Edits to a nanobody modelled against a Myroides cAMP-binding domain

The target was a Myroides cAMP-binding domain, from either CRP or a regulatory subunit of cAMP-dependent protein kinases.

Target sequence: MINKELLMKYGAELVCYEKDDFVFEEGMPAEFFYQIVSGQIKLNTFEKDDKEFIYSIRTRRQSFGEPTLFLGVDYLCNAIAMEKSFLYVLPSEAFFLMLKENHHISLKVHKSVSHRLYFKGIMLPDITTQDSERRVMTLLNYLKANWASEANETKLFTVDLTRQQIGDMTGLRVETVIRTIKKLKSDNKLRIIKGKIVL

Starting nanobody, numbered sequentially along the chain: QVQLQESGGGLVQAGGSLRLSCAASGSLFRILYMGWYRQAPGKQRELLASINTNGRILYADSVKDRFTISRDNAKNTVYLQINSLKPEDTAVYYCNSYVLTSKKRILAYWGQGTQVTVSS

Modelled complex:
Amino acid sequence: MINKELLMKYGAELVCYEKDDFVFEEGMPAEFFYQIVSGQIKLNTFEKDDKEFIYSIRTRRQSFGEPTLFLGVDYLCNAIAMEKSFLYVLPSEAFFLMLKENHHISLKVHKSVSHRLYFKGIMLPDITTQDSERRVMTLLNYLKANWASEANETKLFTVDLTRQQIGDMTGLRVETVIRTIKKLKSDNKLRIIKGKIVL
Amino acid sequence: QVQLQESGGGLVQAGGSLRLSCAASGSLFRILYMGWYRQAPGKQRELLASINTNGRILYADSVKDRFTISRDNAKNTVYLQINSLKPEDTAVYYCNSYVLTSKKRILAYWGQGTQVTVSS
Repeated sequence: MINKELLMKYGAELVCYEKDDFVFEEGMPAEFFYQIVSGQIKLNTFEKDDKEFIYSIRTRRQSFGEPTLFLGVDYLCNAIAMEKSFLYVLPSEAFFLMLKENHHISLKVHKSVSHRLYFKGIMLPDITTQDSERRVMTLLNYLKANWASEANETKLFTVDLTRQQIGDMTGLRVETVIRTIKKLKSDNKLRIIKGKIVL
Repeated sequence: QVQLQESGGGLVQAGGSLRLSCAASGSLFRILYMGWYRQAPGKQRELLASINTNGRILYADSVKDRFTISRDNAKNTVYLQINSLKPEDTAVYYCNSYVLTSKKRILAYWGQGTQVTVSS
């Protein structure tokens, strides 16, 4: 999202995280902006009985941690490396100075945060329904739309999520996700190629 | 587990200079940043200058020509030379550090602050 040269100008540090490392924990003071160079970061929360809810999975060129910096509140979720990951890390005050001095970058960050808000808005009504097909398709369409902003829209999109991860992101049990995907396939709303969902 | 100790504040006449220092001690796996902030009464804390692991220095525009940050890596100490002081520079000056721990967490540490008072 933000180019390497600009991040380095404002003093970003490159940090390596191994699989399952916590980048930050829910409730910690929010003091850093993060951008992914490579790897995958899961944004989640654990309920009292250790049930996981996944807010999002971030990958290369995507960022995280900035919404809570704008609000001045503690981190809302955990950020956990799902694989070996390299991140640019930038302190809050340097991040805001970068935005203040680079209006174009400030607009890019605003747009990125607005896209996340828009998705949460369209997903929120689906949370209140009993329709598992709607929940699953809303997630899949969101993932495709985010992919298409970086690629040719005429190409097939392969979903790189497990059935369990889809369940954790939609609030559905994995058995329900499996049945739902099977139903959606039979209705020609998606394909399965080598076990992966293709749209 | 990390402690920051500021020194060098005090009362100075307008046009004068002070040299602030901040020494970091404790569990210092990897210091990513050290920097200086100030907070005047009734105002938000503002970044003045910082220096990262690679020696990259950042200054706020308000102090760019008057303040100089430097670092002694052997002592884990950062300095702020503050010149041509004005009454509006009167504030509590804070040192901070961002430290990467052995568990890959980045934690912010703050000193207790040192008062700088500039008389007219």

All structures and binding outcomes here are predictions drawn from modelled interfaces, and none was measured.

The first design carried K104G in CDR3 and was a poorer predicted binder than the starting baseline. Binder K104 had lain against target Y17 and hydrogen-bonded to the backbone of target C16, while its own backbone bonded to Y17. With glycine, the model found no reliable pose, perhaps because the loop had lost support on this strand.

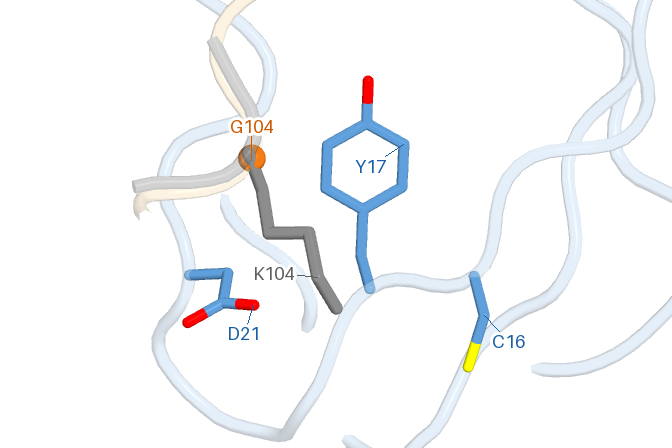
K104G near target C16, Y17 and D21, with the old side chain in gray, the new in orange and target residues in blue. These views use one predicted model apiece and draw its polar contacts as dashes; the description keeps to bonds found in a majority of the models.

I106R/A108F, also in CDR3, was far inferior by the score. Binder I106 had rested on target F32 and V89, whereas A108 only grazed target E31. No convincing complex emerged. A charged arginine would probably suit that hydrophobic patch poorly, but the added bulk of phenylalanine could equally have been responsible.

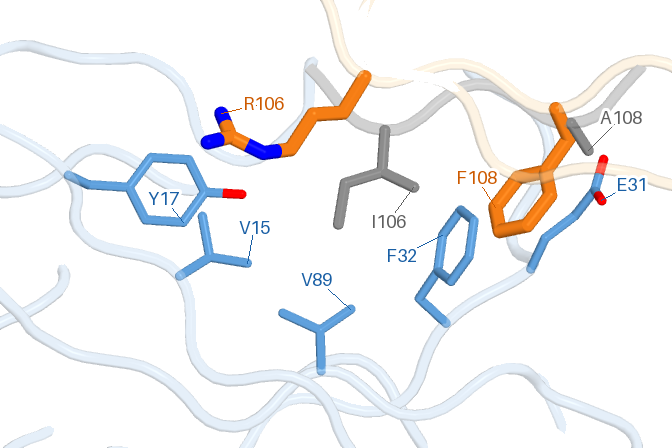
I106R/A108F laid onto the baseline pose, with target V15, Y17, E31, F32 and V89.

With N52M in CDR2, the nanobody was less likely to bind, by the model. The asparagine had formed hydrogen bonds with the backbone of target G11 and with target E13. Methionine is longer and lacks the amide for such bonds, which may explain why the variant could not be placed with confidence.

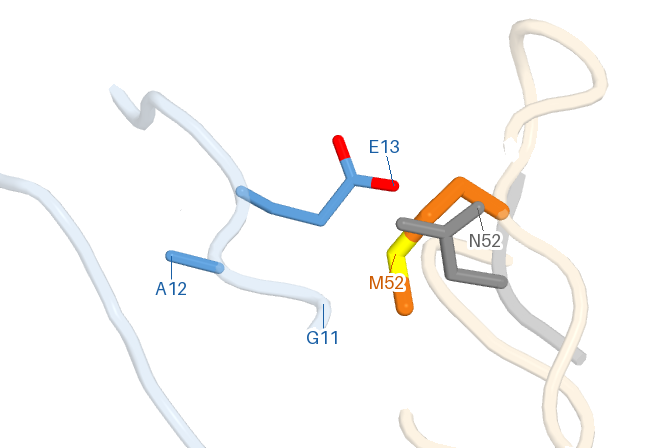
N52M beside target G11, A12 and E13.

At the next CDR2 position, T53S outperformed in silico and became the baseline. Serine kept the hydrogen bonds that threonine had made to target E13 through both backbone and side chain, and binder Y33 gained one to the backbone of target V89. Removing the methyl group may have let the loops settle differently, although the local contacts did not explain the gain.

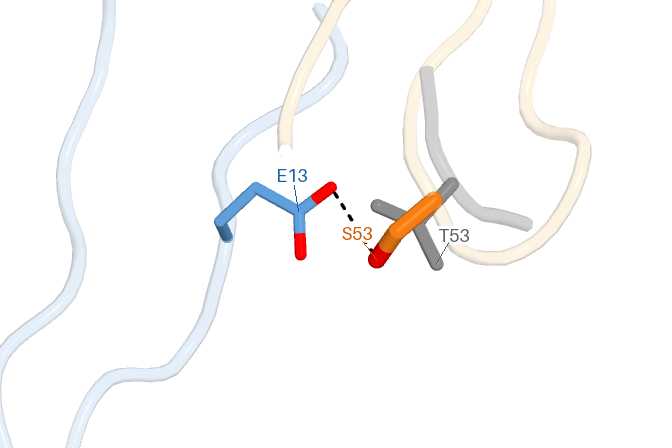
T53S beside target E13.

N52A was predicted to destabilize the complex relative to this baseline. Alanine touched target G11, but the hydrogen bond to that residue's backbone and the contact with target E13 were gone. As with methionine, the missing amide was a plausible cause.

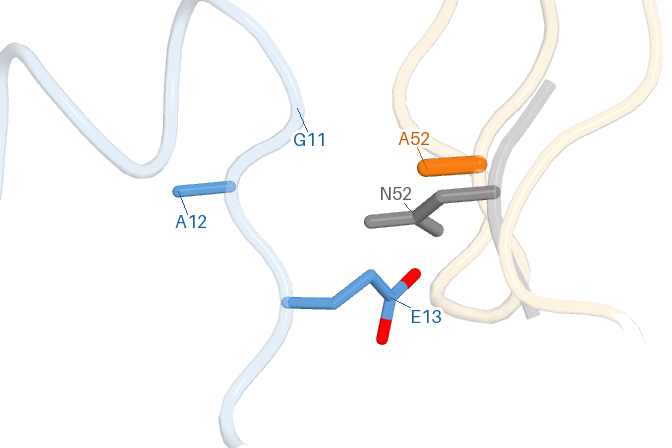
N52A with target G11, A12 and E13.

K104G, now made alongside S53, was a far poorer predicted binder. In this baseline the lysine had added a salt bridge with target D21 to its contacts with target C16 and Y17. Glycine again yielded no dependable pose, and the loss of that charge pair may have deepened the penalty.

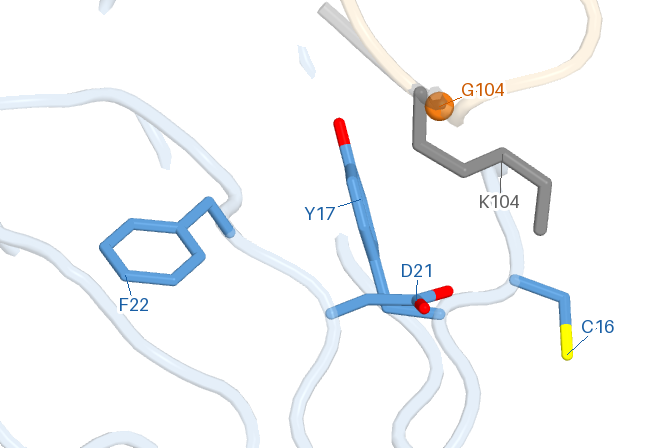
K104G with target C16, Y17, D21 and F22.

Y98F in CDR3 underperformed in silico by a wide margin. The tyrosine ring had sat against target F32 and P91, with its hydroxyl bonded to target E93. Phenylalanine removes only that hydroxyl, yet the binder's placement became uncertain, suggesting that the bond helped to hold this arrangement.

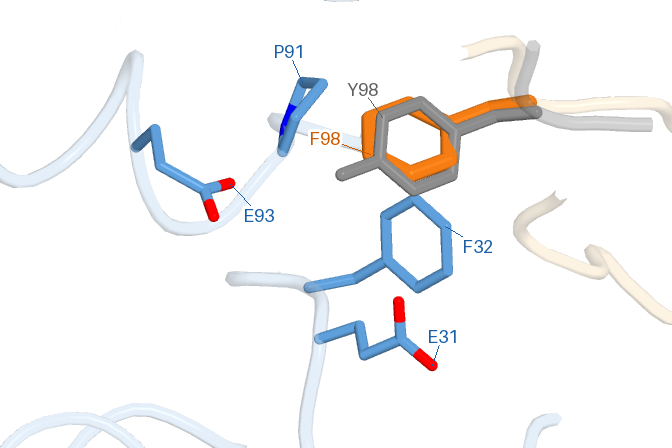
Y98F among target E31, F32, P91 and E93.

The same substitution in CDR1, Y33F, gave a better predicted binder and was carried forward. Tyrosine had hydrogen-bonded to the backbone of target G11, E13 and V89. Phenylalanine gave up these bonds and the contact with G11 but stayed against target E13 and P91. The ring seemed to be what mattered, possibly because the hydroxyl's bonds did not repay the cost of shedding its water.

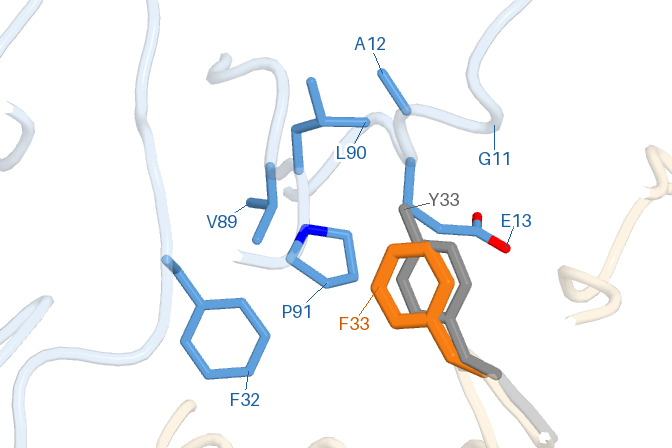
Y33F among target G11, A12, E13, F32, V89, L90 and P91.

On the F33 baseline, K104G was about level by the score and was not kept. Here the lysine bonded to the backbone of target C16 and lay on Y17, but had no salt bridge with D21. Glycine made a backbone hydrogen bond to Y17, while binder F33 reached target F32 and binder R56 reached target G11. These contacts may have offset the loss, so the value of the lysine appeared to depend on the rest of the interface.

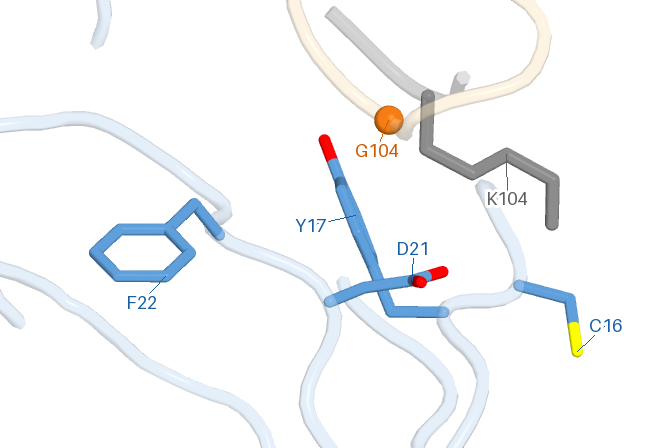
K104G beside target C16, Y17, D21 and F22.

L58E in CDR2 left the design much less likely to bind, by the model. Leucine had nestled against target Y10, A94 and L97, a largely nonpolar helical surface. No credible pose was found with glutamate, whose charge would presumably be costly to bury there.

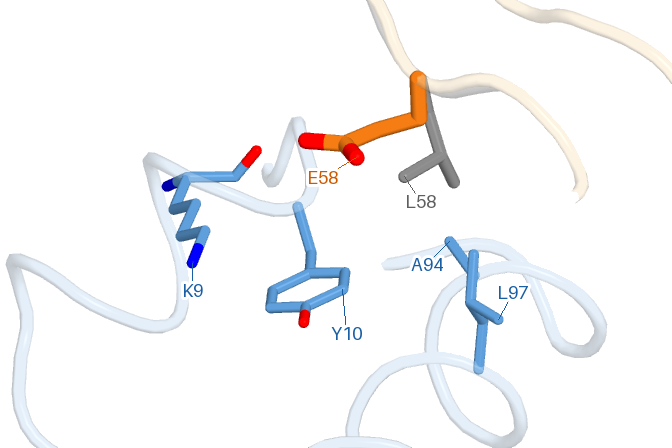
L58E laid onto the baseline pose, with target K9, Y10, A94 and L97.

R105L in CDR3 was predicted to stabilize the complex and joined the baseline. Arginine had formed a salt bridge with target E25. Leucine still touched E25 but also met target F22, F24 and M28, and covering these hydrophobic residues was probably worth more than the charge pair. Elsewhere, binder F33 gained contact with target F32 and binder R56 with target K9 and G11, while binder L58 left target Y10.

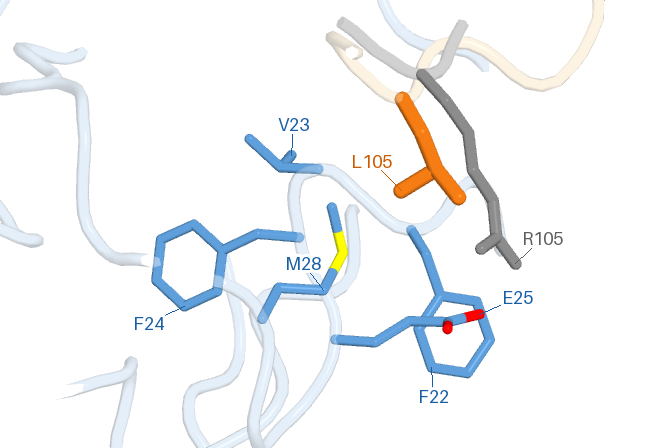
R105L with target F22, V23, F24, E25 and M28.

N52Q was markedly inferior by the score. Glutamine retained the amide and still touched target G11, but its hydrogen bond went to the backbone of target M8 instead of G11. Binder R30 lost its salt bridge with target E13 and its bond to the backbone of target L14, and binder F33 also parted from E13. Binder L47, L58 and A60 gained contacts with target A94, Y10 and L97, respectively. The extra methylene seemed to shift the nanobody toward the helices at the expense of the strand.

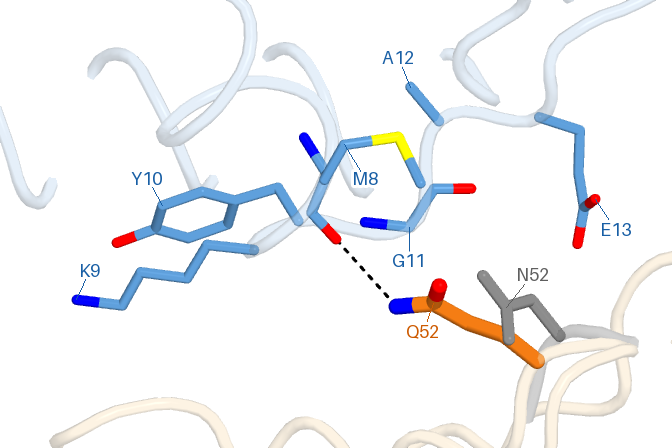
N52Q near target M8, K9, Y10, G11, A12 and E13.

Y98F, made on the L105 baseline, performed about equally in silico and was not adopted. By now the tyrosine bonded to target E31 rather than E93, and its ring lay against E31 and F32. Phenylalanine preserved the ring contacts, while binder L58 picked up target Y10 and binder I106 picked up target V89. The hydroxyl was apparently dispensable in this arrangement.

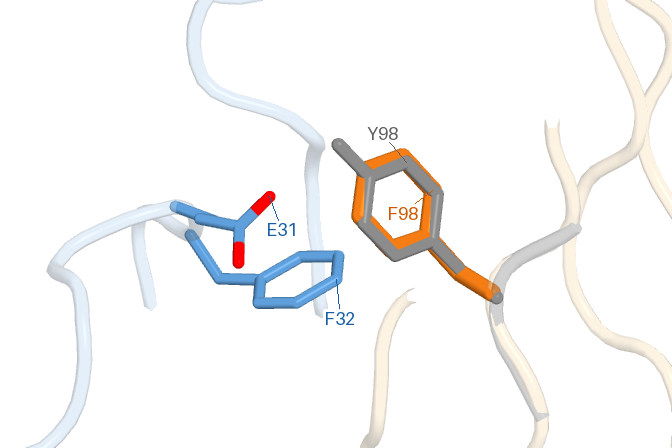
Y98F beside target E31 and F32.

R56V/L58V in CDR2 was superior by the score and became the baseline. At position 56, valine kept the contact with target G11 and lost that with target K9, removing a positive charge from beside the lysine. At position 58, valine met target Y10 in place of A94 and L97. Reduced repulsion or a better fit of the smaller side chains could each have helped, and neither edit was tested alone.

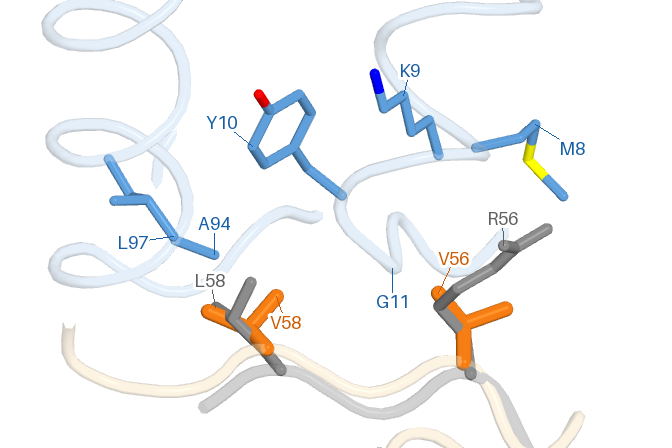
R56V/L58V with target M8, K9, Y10, G11, A94 and L97.

V56A left the nanobody about as likely to bind, by the model, so valine was retained. Valine had rested on target G11, whereas alanine only brushed target M8 and G11. Close packing at this position therefore seemed to contribute little.

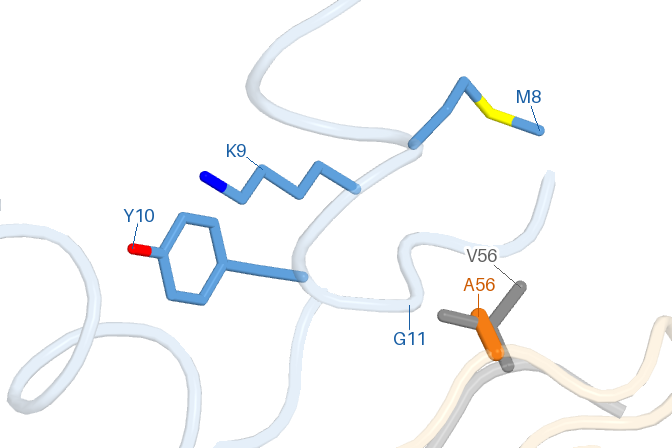
V56A near target M8, K9, Y10 and G11.

F33L/N54S, spanning CDR1 and CDR2, was predicted to destabilize the complex substantially. Binder F33 had contacted target E13, F32, V89 and P91, of which leucine reached only P91. Position 54 remained marginal, skimming target E13 as asparagine and G11 as serine. Binder Y37 also lost its hydrogen bond to target E93, and binder N52 lost both its bond and its packing with G11. Removal of the ring was the likelier cause, although the paired edits could not be separated.

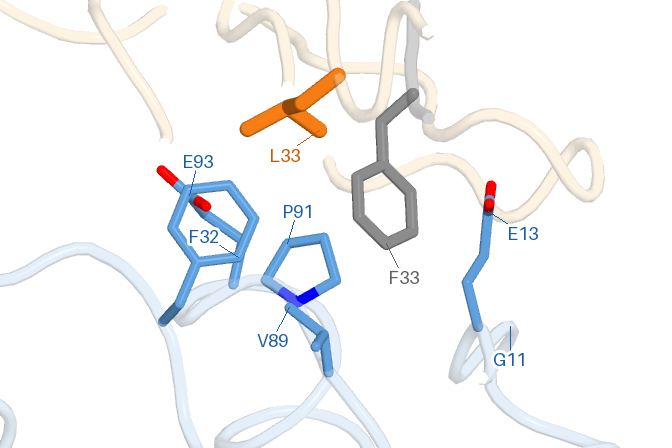
F33L among target G11, E13, F32, V89, P91 and E93.

The best design overall combined Y33F, T53S, R56V, L58V and R105L. It was a far better predicted binder than the starting nanobody, and its interface was modelled with confidence.

Final sequence: QVQLQESGGGLVQAGGSLRLSCAASGSLFRILFMGWYRQAPGKQRELLASINSNGVIVYADSVKDRFTISRDNAKNTVYLQINSLKPEDTAVYYCNSYVLTSKKLILAYWGQGTQVTVSS

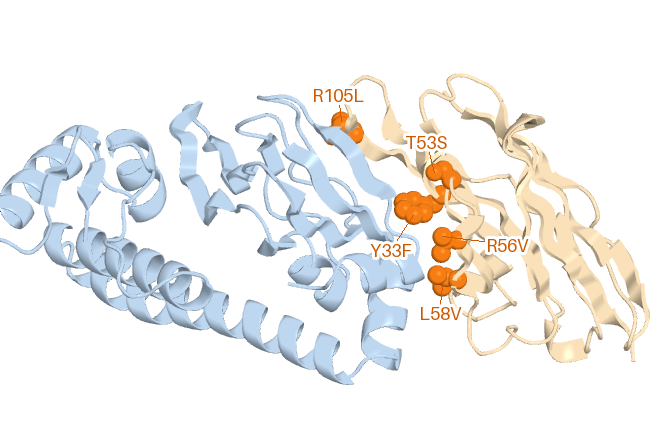
The whole final complex, with the target in pale blue, the binder in pale orange and side chains that differ from the start as orange spheres.

Against this target, the predictions favored precise polar contacts around target G11 and E13. Binder position 52 did best with asparagine, and position 53 with serine, while binder R30 paired with E13 and framework Y37 bonded to target E93. Hydrophobic side chains were favored beside these contacts: phenylalanine at binder position 33 against target F32, V89 and P91, isoleucine at 106 against F32 and V89, and leucine at 105 against F22, F24 and M28. Small nonpolar residues suited binder positions 56 and 58. Binder Y98 and K104 were the safer choices, because replacing them was neutral at best. The predictions argued against replacing N52, placing an acid at position 58 and, less certainly because those edits came in pairs, putting a charge at 106 or removing the ring at 33.